The site addressed here on SKA complex subunit 1 posed a mixed chemical problem. Its central helix exposed aliphatic and aromatic side chains among lysines, while the surrounding loops and chain ends offered polar groups and backbone hydrogen-bonding partners. A nanobody had to cover the nonpolar surface while accommodating the polar groups around it.

Target sequence: MPFITSDEFNGIPAYMKSRLTYCQINDVIKEINKAVLSKYKILHQPKKSTMSSATRNLYHRFIDEETKDTKGHYFIVEADIKEFTALKIDKRFHVMLNILRHCRRLSEVRGGGLTRYVIT

Starting nanobody: EVQLVESGGGLVQPGGSLRLSCAASGGTFSTDIMGWFRQAPGKEREFVAAIFWYTGTAAYADSVKGRFTISADNSKNTAYLQMNSLKPEDTAVYYCAKFRAPGGPDWGQGTLVTVSS

Here is the predicted structure of the unmutated complex.
């Protein structure tokens, strides 16, 4: 996910930004990119026999979460943000996700009681 | 179809340096993850490094952290692996990979790196 440019940040409506700064939004992008990289590293690991029990459970969850609507795109779920980042899933985080959606950095795909954040 | 071509492998003494290149063609890489894997004789292929193409967010295997640096040149559709302080244990065939969603990565044909005194 590319960082938000200064021009893109200045173009975000003030009511959507709340009091979030340019640096705070791009720090969230950095953490989201770490989560995506951590997930897809596990999915592409050649040595499945050396996986820990915990890593193998993640691998199977990632496979089970794939849908027709996510095909060809990287995606993560809230559990991946909890697993791979220090981000807190709170009101401020959801404001940041809304900004990222406005800037076309991600989209939401809902199904089966699960929200998938698709990297666009 | 995506094609990946590695280059820059060779023979180097311990403590030496090499830079591997992976030229990518046949696709767009703006949101892609590019990576390097390696396979030593008699061992399974293992992760070395990966990078998000445009942000430069990277991850490394513990065995190479601080010695290897992955980078990308978006204007040339090329990923690089700078390998410093090479050890005999780094001897392997190095593979470029383009990550997929879903499925396994697209692989290059590999380039041999030999570290020997």
């Amino acid at each position: 996910m590319p960082f938000i440019t200064s021009d893109e940040f200045n173009g975000i409506p003030a009511y959507m930004k709340s009091r979030l700064t340019y640096c705070q939004i791009n720090d969230v992008i950095k953490e989201i990119n770490k989560a995506v990289l951590s997930k897809y590293k596990i999915l592409h690991q050649p040595k499945k026999s050396t996986m820990s029990s915990a890593t193998r459970n993640l691998y199977h969850r990632f496979i089970d979460e794939e849908t027709k609507d996510t095909k060809g795109h990287y995606f993560i779920v809230e559990a991946d943000i909890k697993e791979f980042t220090a981000l807190k899933i709170d009101k401020r985080f959801h404001v940041m996700l809304n900004i990222l959606r406005h800037c076309r950095r991600l989209s939401e795909v809902r199904g089966g009681g699960l929200t998938r954040y698709v990297i666009t | 179809e995506v094609q990946l071509v590695e280059s820059g492998g060779g023979l180097v003494q311990p403590g030496g340096s090499l830079r591997l290149s992976c030229a990518a063609s046949g696709g767009t890489f703006s949101t892609d993850i590019m990576g390097w894997f390696r396979q030593a004789p008699g061992k399974e292929r293992e992760f070395v490094a990966a990078i998000f193409w445009y942000t430069g967010t990277a991850a490394y295997a513990d065995s190479v952290k601080g010695r290897f640096t992955i980078s990308a040149d978006n204007s040339k559709n090329t990923a690089y692996l700078q390998m410093n302080s090479l050890k005999p244990e780094d001897t392997a065939v190095y593979y470029c990979a383009k990550f997929r969603a879903p499925g396994g990565p697209d692989w290059g044909q590999g380039t041999l790196v030999t570290v020997s005194s």

Residues are numbered sequentially along each chain, not by an antibody scheme. All structures and binding effects described here were computed, and none was measured in the laboratory.

In the starting model, the binder's CDR1 and CDR2 lay around target N33, L37 and Y74, its CDR3 covered target Y40 and H44, and its framework met target K41, P46 and K47. Each round was built on, and compared with, the best design up to that point, called the parent sequence.

## Round 1: position 99

The binder was changed by F99->I, and a severe impairment of predicted binding followed. In CDR3, F99 had rested against target Y40, H44 and Y74, and hydrogen-bonded to Y74 through its backbone. The variant could not be placed reliably on the target. A branched aliphatic side chain was probably a poor substitute for a flat ring among these aromatic residues.

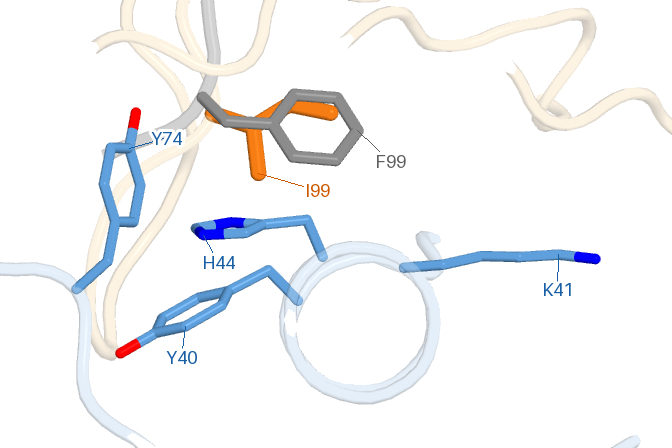
F99->I beside target Y40, K41, H44 and Y74, with the old side chain gray, the new one orange and the target's residues blue. Each close-up shows one of several predicted models, with close polar atoms joined by dashes; the description keeps to bonds found in a majority of the models.

## Round 2: positions 31 and 33

When T31->G/I33->F was introduced, the modelled complex was much weaker. Within CDR1, T31 had only grazed target Y74 and T120, whereas I33 had packed against L37 and Y74 and made a backbone hydrogen bond to Y74. No dependable binding mode emerged. Crowding by the new ring was plausible, but could not be separated from the flexibility added by glycine.

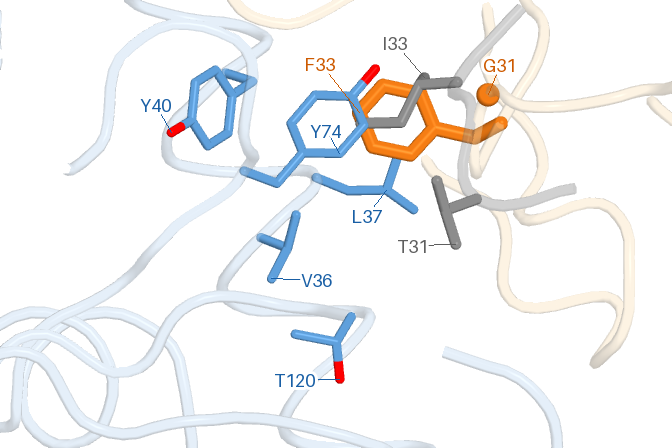
T31->G/I33->F with target V36, L37, Y40, Y74 and T120.

## Round 3: position 103

It seemed that G103->P left predicted affinity lower. The backbone of G103, in CDR3, had hydrogen-bonded to target H44, but proline made no lasting contact. Binder A101 also lost its packing on target Y40 and its backbone bond with G72, and binder T57 left target N33. Proline's ring, which restricts the backbone and removes its amide hydrogen, may have distorted the loop without adding useful contact.

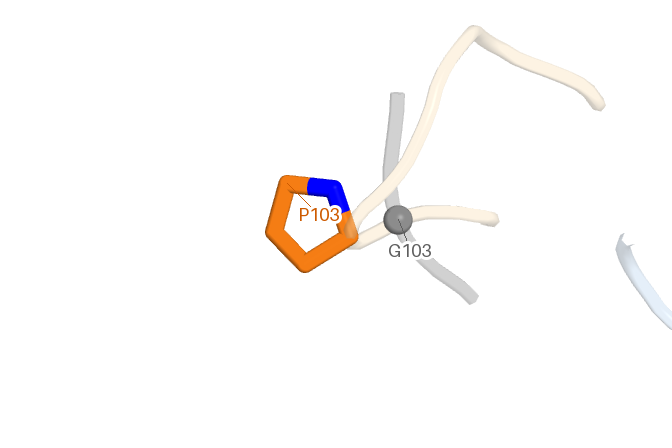
G103->P, with no target residue near enough to be drawn.

## Round 4: position 105

After P105->Q, the binder showed a large loss in predicted affinity relative to the parent sequence. P105 had lain against target H44, and the glutamine variant had no well-defined position on the target. Proline probably supplied both a compact surface for the histidine and rigidity at the end of CDR3.

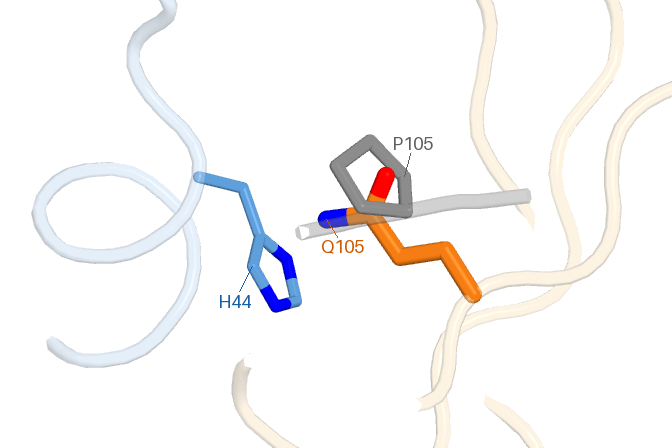
P105->Q next to target H44.

## Round 5: positions 33 and 52

The binder received I33->K/F52->S, and its computed binding was greatly impaired. I33 and the CDR2 residue F52 had flanked target L37, with F52 also covering N33 and V36. The variant's placement was uncertain. Bringing a charge to this largely nonpolar patch and removing an aromatic ring could each have been costly, and their effects were not separated.

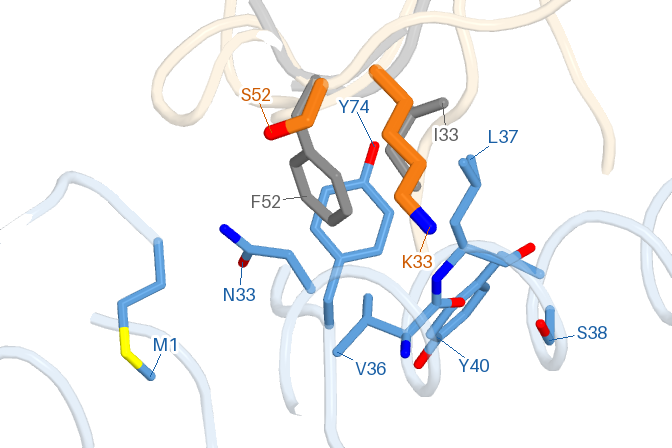
I33->K/F52->S laid onto the parent's pose, with target M1, N33, V36, L37, S38, Y40 and Y74.

## Round 6: position 58

With A58->T introduced, the modelled complex was about as tight as before, and the parent sequence was kept. Alanine and threonine alike only brushed target L37, although binder T55 gained contact with target M1. This CDR2 position appeared too peripheral for a small increase in size and polarity to matter.

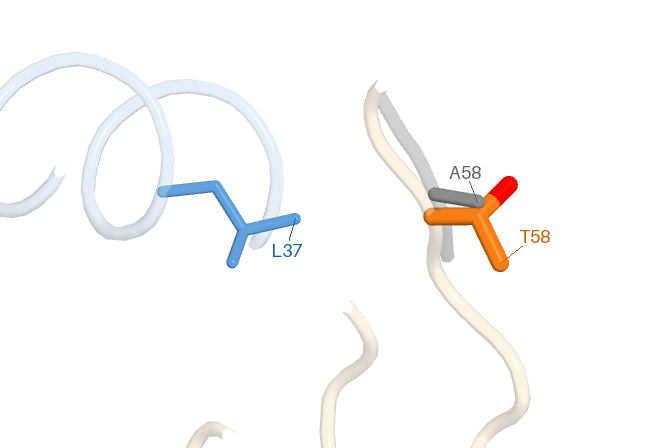
A58->T near target L37.

## Round 7: position 33

The mutation I33->Y appeared to leave predicted affinity far lower. Isoleucine's fit against target L37 and Y74 gave way to a complex that could not be modelled with confidence. Made alone, this mutation suggested that the space did not suit a large aromatic side chain, in keeping with round 2.

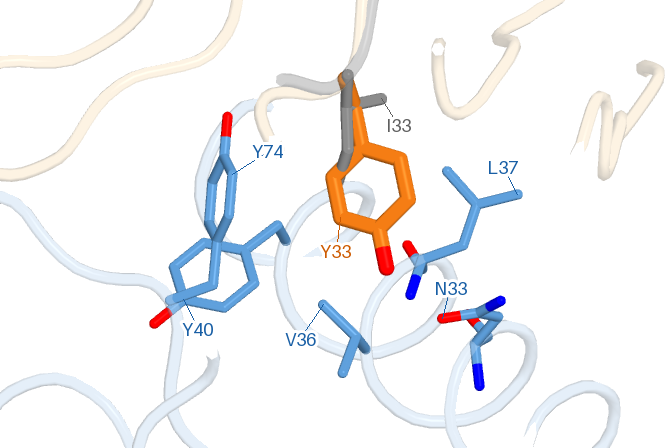
I33->Y superimposed on the parent's pose, with target N33, V36, L37, Y40 and Y74.

## Round 8: position 33

After I33->L, the binder showed a steep fall in expected affinity, and no reliable arrangement with the target was found. Leucine matches isoleucine in size and nonpolar character but branches one carbon farther from the backbone. Packing against target L37 and Y74 therefore seemed to depend on shape, with hydrophobicity alone being insufficient.

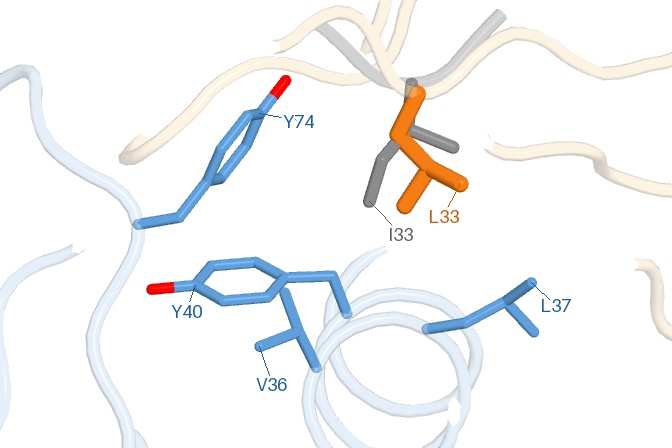
I33->L among target V36, L37, Y40 and Y74.

## Round 9: positions 50 and 52

CDR2 was changed by A50->Y/F52->H, and a major impairment of predicted binding followed. A50 had made only marginal contact with target L37, while F52 had covered N33, V36 and L37. The variant did not settle convincingly on the target. Tyrosine may have crowded the helix, or the smaller, more polar histidine may have covered it poorly.

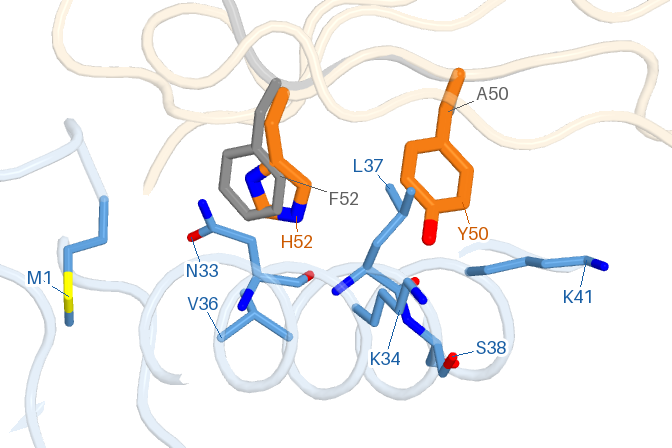
A50->Y/F52->H laid onto the parent's pose, with target M1, N33, K34, V36, L37, S38 and K41.

## Round 10: position 99

When F99->Y was introduced, the modelled complex was far weaker, with no trustworthy geometry. Tyrosine retained the ring that had met target Y40, H44 and Y74, adding only a hydroxyl, which may have lacked room or a hydrogen-bonding partner. Together with round 1, this pointed to a close fit for phenylalanine itself.

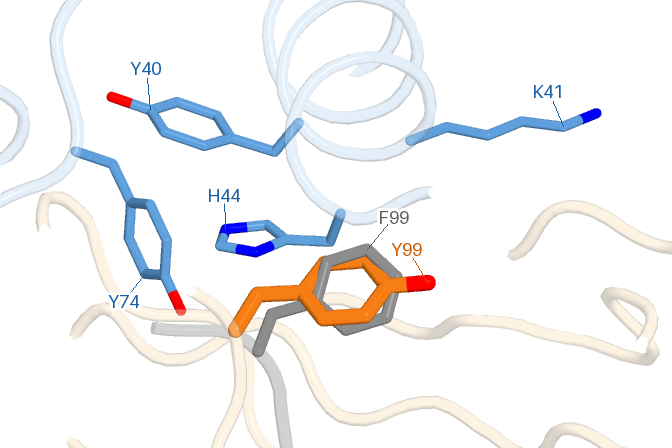
F99->Y with target Y40, K41, H44 and Y74.

## Round 11: position 103

It seemed that G103->L left predicted affinity higher, and the variant became the parent sequence. Leucine gave up glycine's backbone bond to target H44 but packed against target L43 and I63. Binder A101 gained packing on target G72, P102 shifted from target K71 to E66, and I33 lost its backbone bond to Y74. Burying a nonpolar patch that neither glycine nor proline had reached probably outweighed the lost bonds.

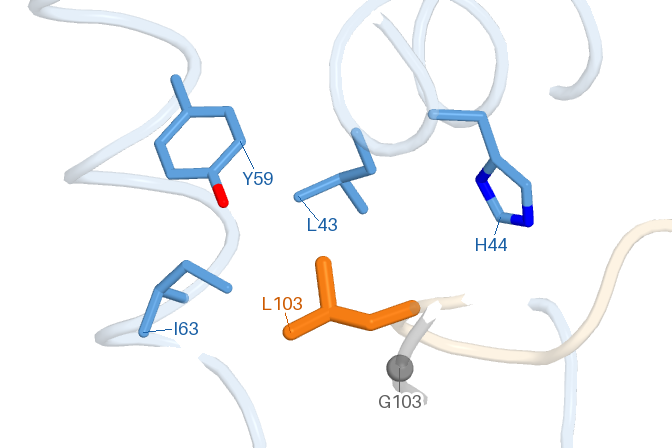
G103->L with target L43, H44, Y59 and I63.

## Round 12: positions 31 and 50

After T31->N/A50->S, the binder showed a gain in predicted affinity over the parent sequence, and both mutations were carried forward. Where threonine had skimmed target Y74 and T120, N31 packed on I119 and hydrogen-bonded to the backbone of T120. S50, like alanine, scarcely met target L37. The asparagine amide suited the target's C-terminal backbone, although neither mutation was tested alone and the gain belonged to the pair.

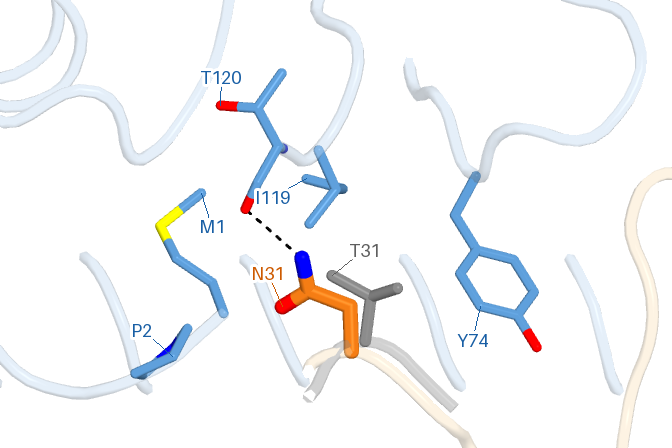
T31->N with target M1, P2, Y74, I119 and T120.

## Round 13: position 102

The binder was altered by P102->G, and its computed binding was severely impaired. Proline had packed against target E66, which glycine hardly reached. Binder L103 lost target I63 and N31 lost I119, although I33 regained its backbone bond to Y74. The proline probably held CDR3 in a shape that presented the neighbouring leucine to the target.

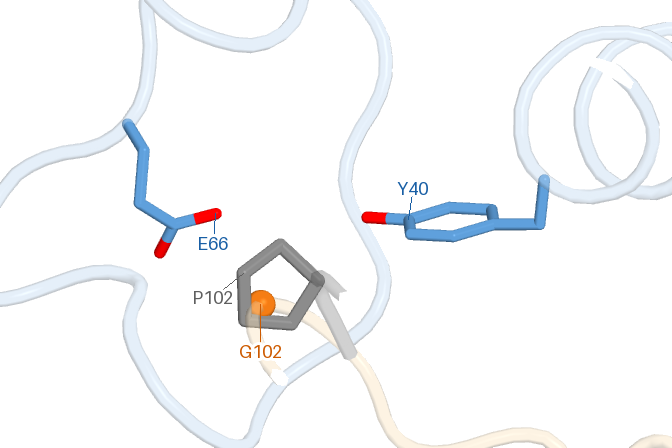
P102->G near target Y40 and E66.

## Round 14: position 29

When F29->S was introduced, the modelled complex was much weaker. Neither residue at this CDR1 position made persistent contact with the target, so direct contacts did not explain the result. Elsewhere, binder N31, A101 and L103 lost packing on target I119, G72 and I63, respectively, while N31 gained a bond to the M1 backbone and P102 touched K71. F29 may have supported the loop from within the nanobody.

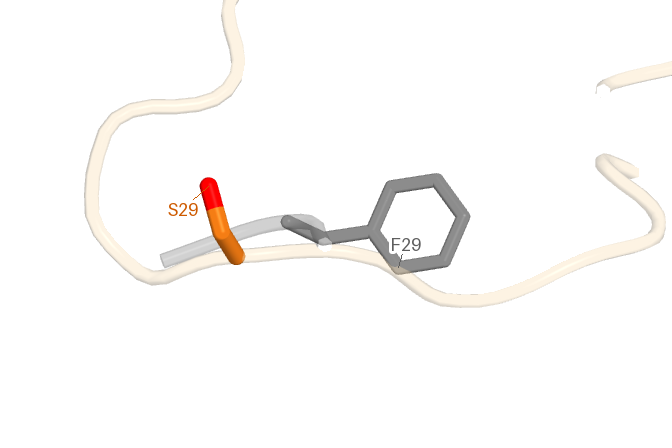
F29->S, with no target residue within drawing distance.

## Round 15: positions 31 and 99

The pair N31->I/F99->Y appeared to leave predicted affinity far lower, and the complex was poorly defined. Isoleucine lacked the amide with which N31 had evidently bonded to the backbone of target T120, and tyrosine again added a hydroxyl near target Y40, H44 and Y74. Because F99->Y alone had been very damaging in round 10, little could be concluded about position 31.

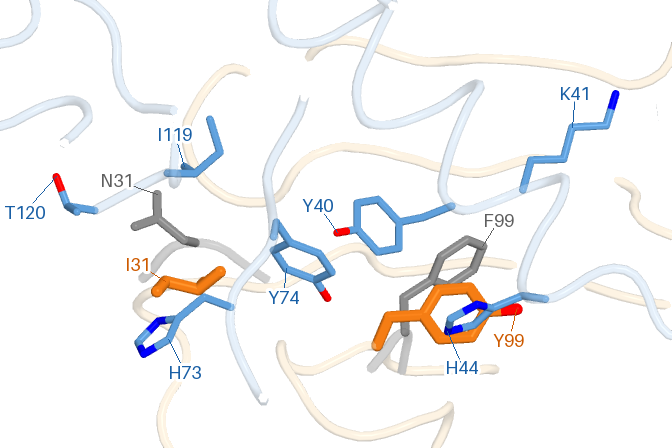
N31->I/F99->Y superimposed on the parent's pose, with target Y40, K41, H44, H73, Y74, I119 and T120.

## Round 16: position 30

After S30->R, the binder showed higher expected affinity than the parent sequence, which it replaced. In CDR1, serine had only brushed target P2, whereas arginine packed against it and hydrogen-bonded to the backbones of target R104 and T120. Binder N31 also gained a bond to the M1 backbone, and framework W107 met target P46. Arginine's reach and multiple donor groups apparently outweighed any repulsion from nearby target R105.

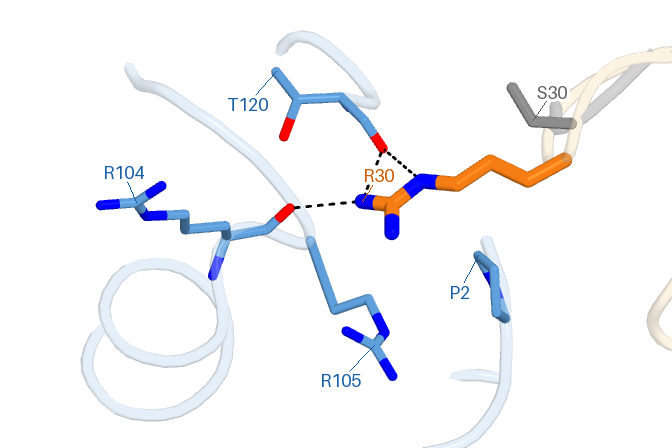
S30->R with target P2, R104, R105 and T120.

## Round 17: position 101

CDR3 was changed by A101->G, and a large impairment of predicted binding followed. Alanine had packed on target G72, H73 and Y74 and shared a backbone-to-backbone hydrogen bond with G72. Glycine instead bonded through its backbone to target H44, and binder L103 lost both L43 and I63. Removing the methyl group probably loosened the loop and let it rearrange.

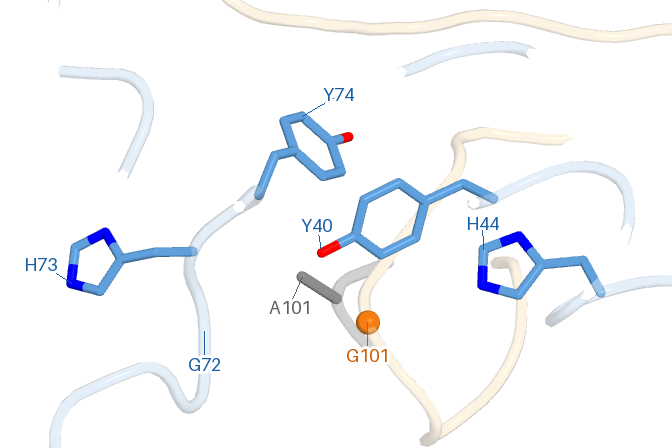
A101->G with target Y40, H44, G72, H73 and Y74.

## Round 18: position 102

When P102->G was introduced again, now alongside R30, the modelled complex was far weaker. Contact with target E66 once more became marginal, and binder L103 left both L43 and I63. A new bond from framework E44 to the backbone of target S49 did not compensate. The repeated result supported a structural role for the proline.

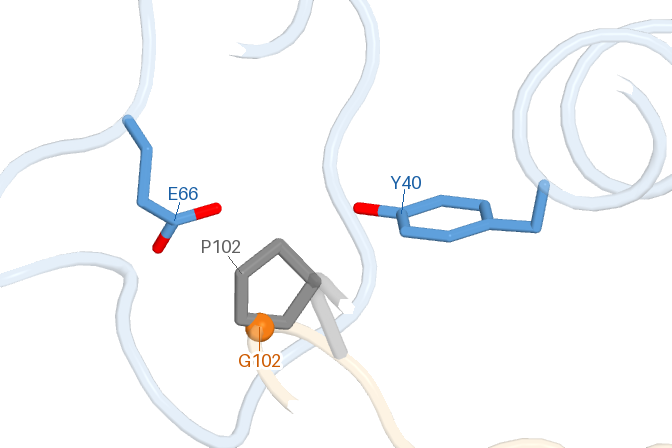
P102->G in the R30 background, with target Y40 and E66.

## Round 19: positions 101 and 102

It seemed that A101->G/P102->G left predicted affinity much lower. G101 exchanged alanine's contacts with target G72, H73 and Y74 for a backbone bond to H44, while G102 only skimmed E66 and nearby residues. Binder R100 lost its bond to target H44, F99 gained packing on Y74, and L103 moved from L43 and I63 to G72. As with either glycine alone, added flexibility appeared to pull the leucine from its patch.

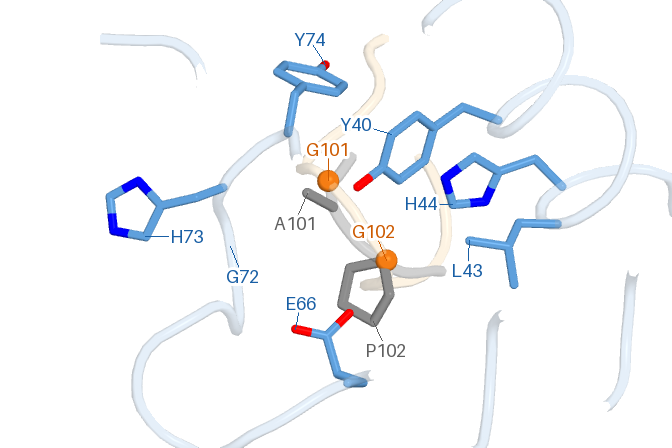
A101->G/P102->G with target Y40, L43, H44, E66, G72, H73 and Y74.

## The resulting design and the target's preferences

The best design overall came from round 16 and carried S30->R/T31->N/A50->S/G103->L. Its predicted binding was far better than that of the starting nanobody, and its interface was modelled with confidence.

Final sequence: EVQLVESGGGLVQPGGSLRLSCAASGGTFRNDIMGWFRQAPGKEREFVASIFWYTGTAAYADSVKGRFTISADNSKNTAYLQMNSLKPEDTAVYYCAKFRAPLGPDWGQGTLVTVSS

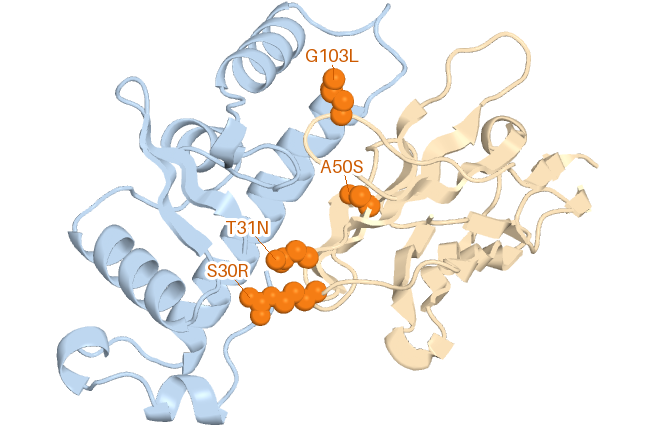
The whole final complex, with the target pale blue, the binder pale orange and the side chains that differ from the start as orange spheres.

The predictions favored a closely fitted nonpolar core: isoleucine at binder position 33 against target L37 and Y74, phenylalanine at 99 against Y40 and H44, and proline at 105 against H44. Binder F52 covered target N33, V36 and L37, though it was only ever replaced together with another residue. Framework contacts with target K41, P46 and K47, including a salt bridge from binder E46 to K47, went untested.

Around that core, the predictions favored side chains that reached additional surface. Leucine at 103 covered target L43 and I63, apparently positioned by A101 and P102. Arginine at 30 and asparagine at 31, the latter introduced together with S50, offered hydrogen bonds to the backbone at the target's chain ends and, for arginine, at R104.

The computed results argued against glycine at 101 or 102, proline at 103, glutamine at 105, and replacing F29 with a small polar residue despite its lack of target contact. They also argued against seemingly conservative changes in the core, since even I33->L and F99->Y brought large predicted losses.